Client: A glutamine sits on a loop at this binding site, near a strand and a helix. The target is a secretin/TonB short N-terminal domain-containing protein from Gluconobacter, possibly just one domain of it.

Target sequence: MLRIETKALAAAVAELARKTKCPVLVDEELLRGGKSIAIAGVYTPREALIRLLGNAELDVVETVQGLAVMPVSYRAAHCMDHAERM

Starting nanobody: QVQLVESGGGSVQAGGSLRLSCAASGYTFSTNATGWFRQAPGKEREGVAALIAEIGLAYYADSVKGRFTVSLDNAKNTVYLQMNSLKPEDTALYYCAATSGGLARLRSADSYDYWGQGTQVTVSA

Consultant: That is the target's Gln65, beside the binder's CDR1. CDR3 pairs with the target strand from Val24 to Val26, and CDR2 reaches Tyr74. Numbering is sequential along each chain, not an antibody scheme. All structures and binding changes here are computed, with no measurement to confirm them. Each variant is compared with the template, the best design so far.

Client: Would you expect leucine in place of Ala104 and tryptophan in place of Arg105, in CDR3, to destabilise the complex?

Consultant: No, it is likely stabilised, and this variant becomes the template. Arg105 touches only the target's Glu28, whereas tryptophan also covers Ala10, Val26 and Leu31. Leu104 reaches target Ala14 and Val24 and keeps its backbone bond to Val26. Burying more nonpolar surface probably helps, though the replacements share the credit.

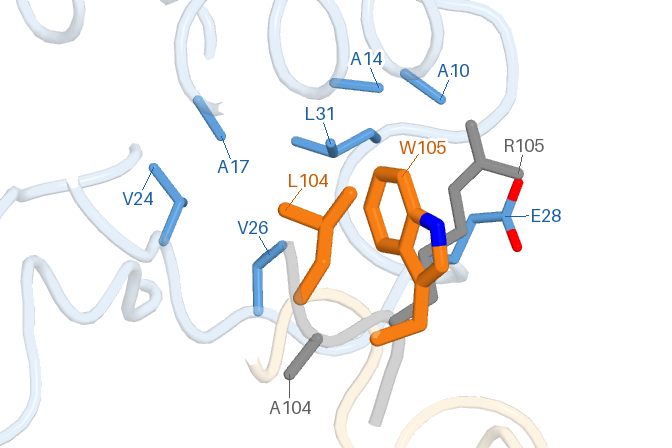
Leu104 and Trp105 near target Ala10, Ala14, Val26 and Leu31, with old side chains gray, new ones orange and target residues blue. Here and below, any dashes link polar atoms that lie close in one sampled model; a bond that most other predictions lack is treated as absent in the text.

Client: Could isoleucine in place of Trp105 and tyrosine in place of Leu106 give a tighter hold?

Consultant: No, a far looser hold is predicted, with no reliable placement of the binder. The template's Trp105 covers the nonpolar patch, and Leu106 lies against target Leu25 and Val26. Lost coverage or crowding could be responsible, but there are no new contacts to judge by.

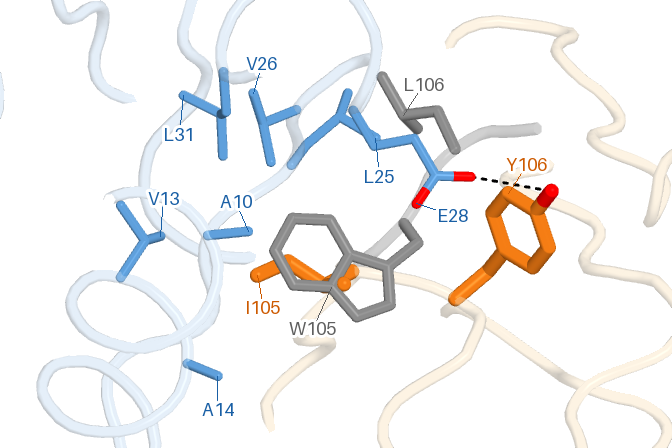
Isoleucine at 105 and tyrosine at 106, with target Ala10, Leu25, Val26 and Leu31.

Client: Up, down or flat: binding after tryptophan in place of Tyr59 and glutamate in place of Leu103?

Consultant: Sharply down in the prediction, again without a trustworthy pose. Tyr59, in CDR2, touches target Asp27 and Leu30 and hydrogen-bonds to the Val69 backbone, while Leu103 meets Leu25. Losing that hydroxyl or putting charge against nonpolar surface might each be costly.

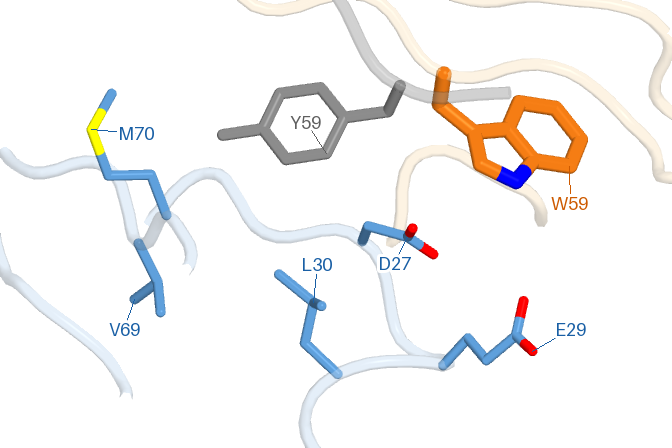
Tryptophan at 59, with target Asp27, Leu30 and Val69.

Client: Would you expect tyrosine in place of Leu57, in CDR2, to loosen the hold?

Consultant: No, the modelled hold tightens greatly, making this the template. Leucine touches target Met70 and Tyr74. Tyrosine rests against Asp27, Pro71 and Tyr74 and hydrogen-bonds to Asp27. The binder's Asn32 also gains a bond to target Gln65, while its Tyr59 loses contacts, so the benefit may not be purely local.

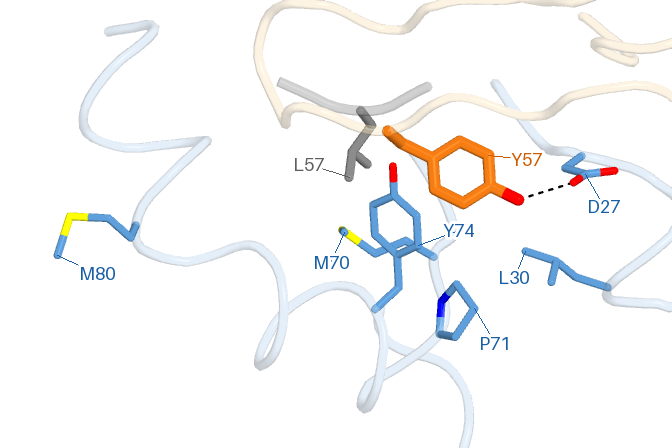
Tyrosine at 57, with target Asp27, Met70, Pro71 and Tyr74.

Client: Is asparagine in place of Gly102, in CDR3, likely to destabilise the complex?

Consultant: No, stability likely stays about the same, so glycine remains. It only grazes target Pro23 and Val24, while asparagine reaches Lys21 and makes a backbone bond with Val24. The binder's Ile52 loses contact with target Leu25, perhaps offsetting that.

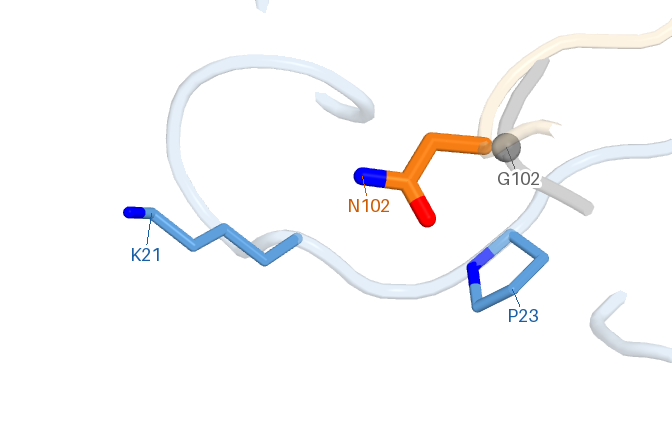
Asparagine at 102, with target Lys21 and Pro23.

Client: Could threonine in place of Ala58 tighten the hold?

Consultant: No, the predicted hold stays similar, and the template stands. Both residues bond to target Tyr74 through their backbone, so this CDR2 side chain probably matters little.

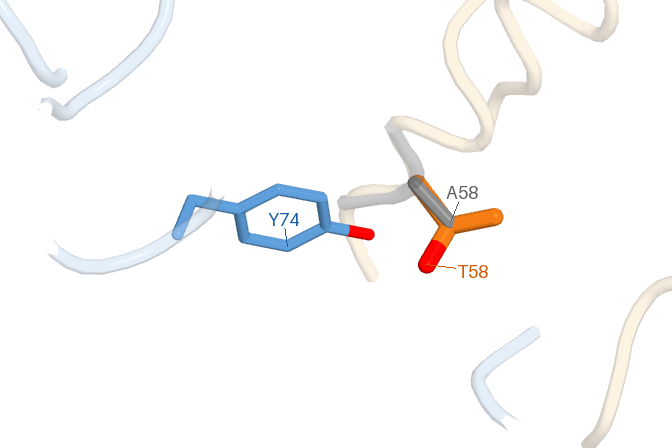
Threonine at 58, with target Tyr74.

Client: Does binding go up, down or stay flat with threonine in place of Gly102 and glutamine in place of Leu106?

Consultant: It is computed to go far down, so neither is kept. Thr102 touches target Lys21 and Pro23, but the pose shifts. Leu106 lies against Val26 and Asp27, with backbone bonds to Val26 and Glu28, whereas glutamine merely touches Glu28. Disrupted strand pairing is a plausible cause.

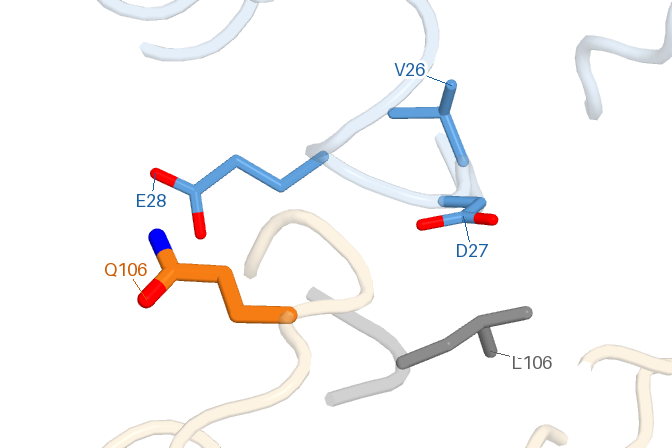
Glutamine at 106, with target Val26, Asp27 and Glu28.

Client: Would valine in place of Gly102 and arginine in place of Leu104 loosen the hold?

Consultant: Yes, it is expected to loosen, and the template stays. Valine adds contact with target Ala17 and Lys21. Arginine preserves leucine's strand pairing and Leu25 contact, and bonds to Gln65. However, the binder's Asn32 and Ala33 lose contacts with Gln65, so arginine may be competing with CDR1.

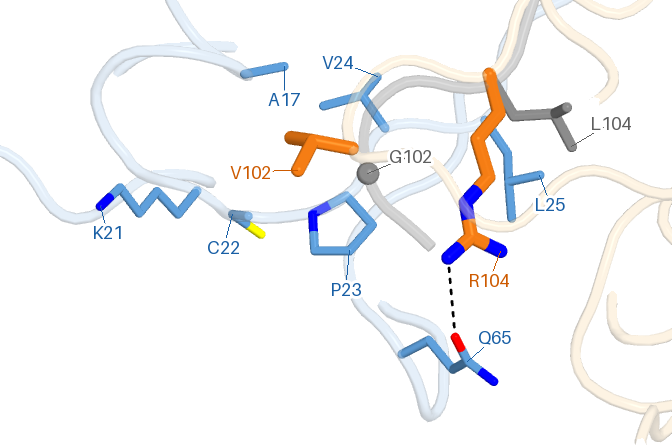
Valine at 102 and arginine at 104, with target Ala17, Lys21, Leu25 and Gln65.

Client: Would you expect phenylalanine in place of Thr99, in CDR3, with asparagine in place of Gly102 to destabilise the complex?

Consultant: No, it is likely stabilised, and both enter the template. Threonine hardly meets target Gln65, whereas phenylalanine lies against it and bonds to it through the backbone. The binder's Tyr27 gains a Gln65 bond too. Asn102 touches target Ala17 and Lys21 and bonds to the Ala17 and Val24 backbones. Since asparagine alone is neutral, phenylalanine seems to make the difference, possibly in cooperation with it.

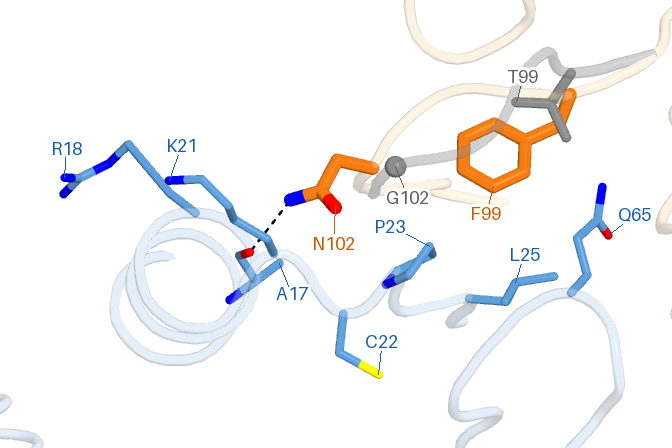
Phenylalanine at 99 and asparagine at 102, with target Ala17, Lys21 and Gln65.

Client: Could arginine in place of Leu104 and isoleucine in place of Leu106 give a tighter hold?

Consultant: No, the modelled hold is much looser, so both leucines stay. Isoleucine reproduces leucine's contacts. Arginine again bonds to target Gln65, and the binder's Tyr27 and Asn32 lose their bonds to it, although Thr31 gains some. That fits competition for Gln65, without clearing isoleucine.

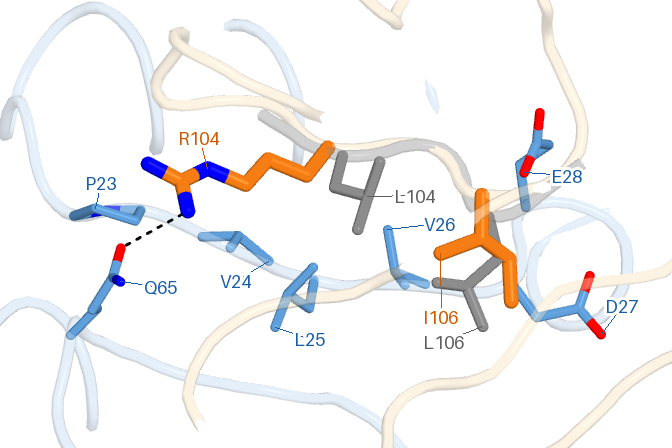
Arginine at 104 and isoleucine at 106, with target Leu25, Val26 and Gln65.

Client: Up, down or flat with tryptophan in place of Asn102 and phenylalanine in place of Leu106?

Consultant: Predicted binding is down, and neither carries forward. Tryptophan spreads over target Lys21, Cys22 and Pro23 but gives up the Ala17 bond. Phenylalanine keeps the strand pairing and adds Leu25, while the binder's Tyr57 loses target Asp27. The extra bulk may disturb neighbouring contacts.

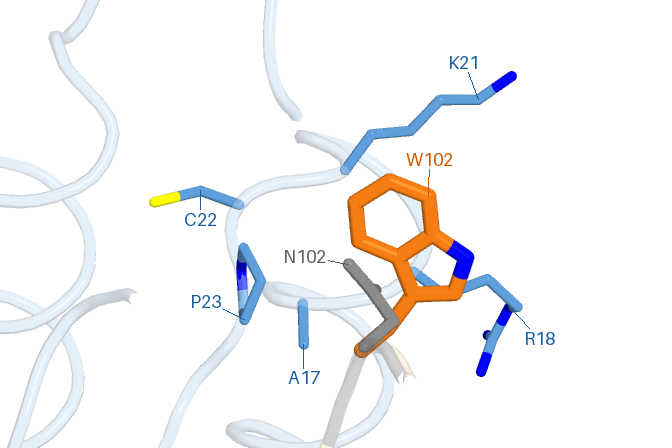
Tryptophan at 102, with target Ala17, Lys21, Cys22 and Pro23.

Client: Should serine in place of Leu103 and isoleucine in place of Leu106 loosen the hold?

Consultant: Yes, greatly, by prediction, so the template is unchanged. Leu103 nestles against target Ala14, Ala17 and Val24, while little serine only brushes the strand. Isoleucine again retains leucine's contacts, but CDR1 loses several with Gln65. Uncovering nonpolar surface probably hurts, though isoleucine may contribute.

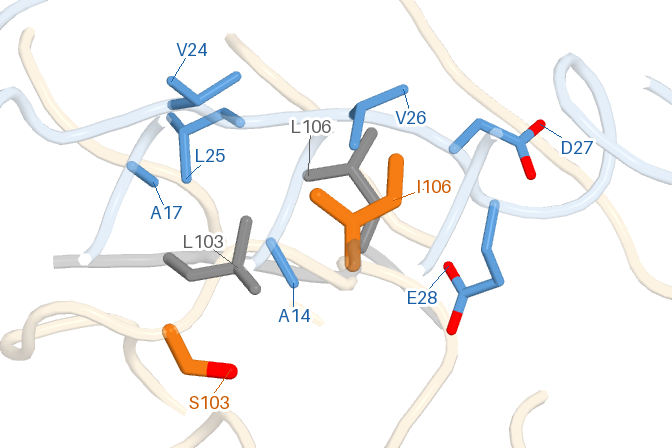
Serine at 103 and isoleucine at 106, with target Ala14, Ala17, Val24 and Val26.

Client: Would leucine in place of Tyr57 destabilise the complex?

Consultant: No, stability is likely about the same, and tyrosine stays. Leucine gives up target Asp27 and Pro71, returning to Met70 alongside Tyr74. The contacts don't explain why this costs so little given the earlier gain. Perhaps the position matters less with Phe99 and Asn102 present.

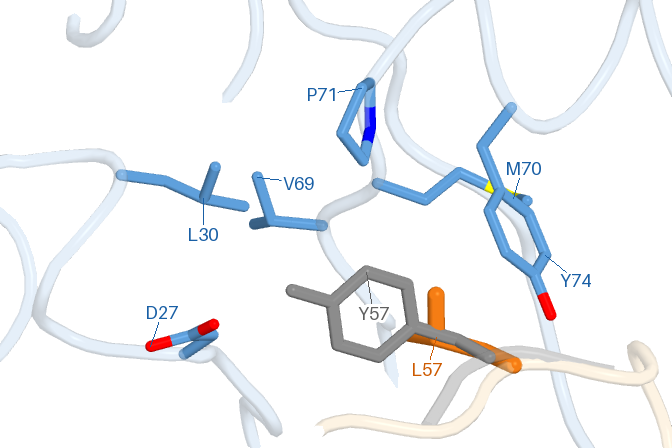
Leucine at 57, with target Asp27, Met70, Pro71 and Tyr74.

Client: Could serine in place of Gly101 and lysine in place of Leu106 tighten the hold?

Consultant: No, a far looser hold is expected, and both are dropped. Glycine skims target Pro23, and serine finds no lasting partner. Lysine, like glutamine, touches only Glu28, loses the Val26 pairing and comes with a shifted pose. Nearby acidic residues apparently do not make a positive charge sufficient here.

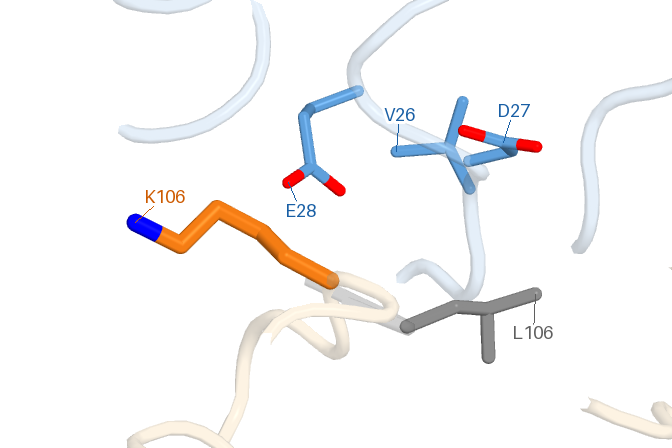
Lysine at 106, with target Val26, Asp27 and Glu28.

Client: Binding after proline in place of Asn102 and arginine in place of Trp105: up, down or flat?

Consultant: Down, as computed, so the template stands. Proline keeps the backbone bond with target Val24 but loses Ala17 and Lys21. Arginine touches only Glu28, leaving Ala10, Val13, Val26 and Leu31 without tryptophan's cover. Either loss could matter.

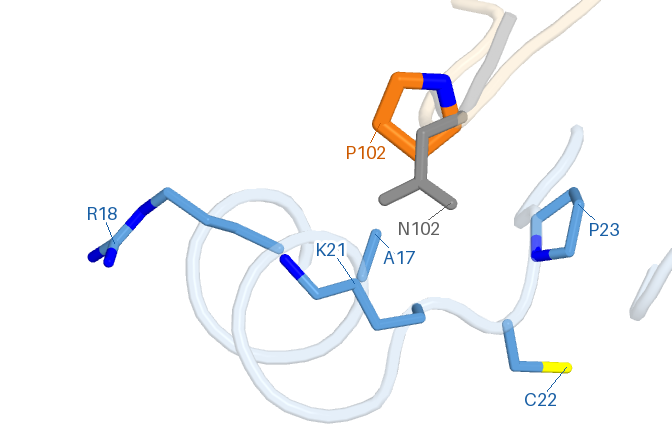
Proline at 102, with target Ala17, Lys21 and Pro23.

Client: Would you expect phenylalanine in place of Tyr57 to loosen the hold?

Consultant: No, the predicted hold is essentially unchanged, and tyrosine remains. The ring still meets target Asp27 and Tyr74 and trades Pro71 for Met70. The hydroxyl's bond to Asp27 seems dispensable in this template.

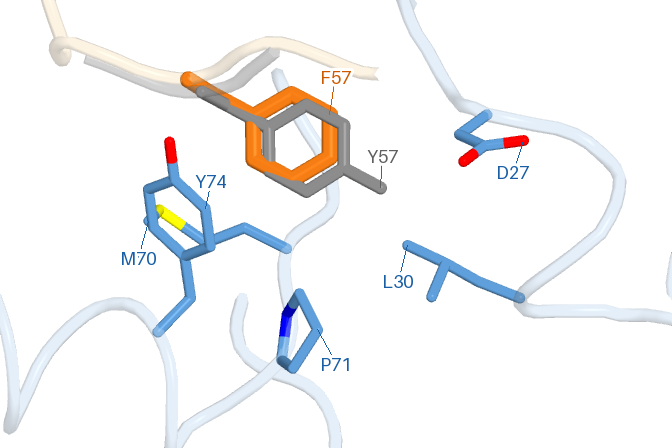
Phenylalanine at 57, with target Asp27, Met70 and Tyr74.

Client: Would glutamine in place of Asn32, in CDR1, and methionine in place of Ala58 destabilise the complex?

Consultant: No, stability likely stays similar, and neither is adopted. Glutamine still touches target Gln65 but lacks asparagine's hydrogen bond, and methionine keeps the backbone bond to Tyr74. That single bond to Gln65 appears expendable.

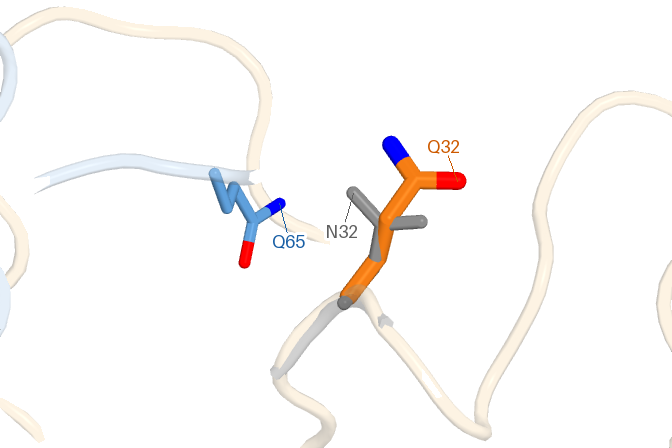
Glutamine at 32, with target Gln65.

Client: Which design comes out best overall?

Consultant: The one carrying Tyr57, Phe99, Asn102, Leu104 and Trp105. It is predicted to bind far better than the start, with a confidently modelled interface.

Its sequence: QVQLVESGGGSVQAGGSLRLSCAASGYTFSTNATGWFRQAPGKEREGVAALIAEIGYAYYADSVKGRFTVSLDNAKNTVYLQMNSLKPEDTALYYCAAFSGNLLWLRSADSYDYWGQGTQVTVSA

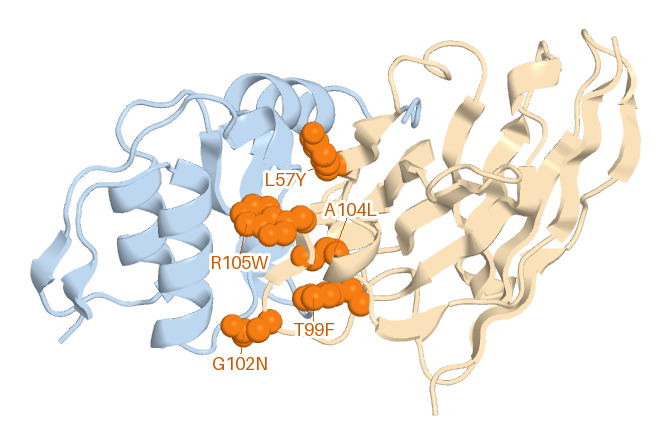
The whole final complex, with the target pale blue, the binder pale orange and side chains that differ from the start as orange spheres.

Client: So what does this target want from a binder?

Consultant: The predictions favor CDR3 backbone pairing with target Val24 and Val26, supported by nonpolar side chains. Leu103 covers target Ala14 and Ala17, Leu104 meets Leu25, and Trp105 spans the patch from Ala10 to Leu31. Leu106 is best retained, since every variant replacing it fares worse, though always alongside another replacement.

They also favor Phe99 against target Gln65, together with Asn102 near Ala17, and CDR1 left free to reach Gln65. In CDR2, tyrosine is the safest choice at 57, although leucine and phenylalanine do about as well in the final template, and 58 is tolerant. On the evidence of paired replacements, avoid polar or charged side chains from 103 to 106, particularly arginine at 104 and glutamine or lysine at 106.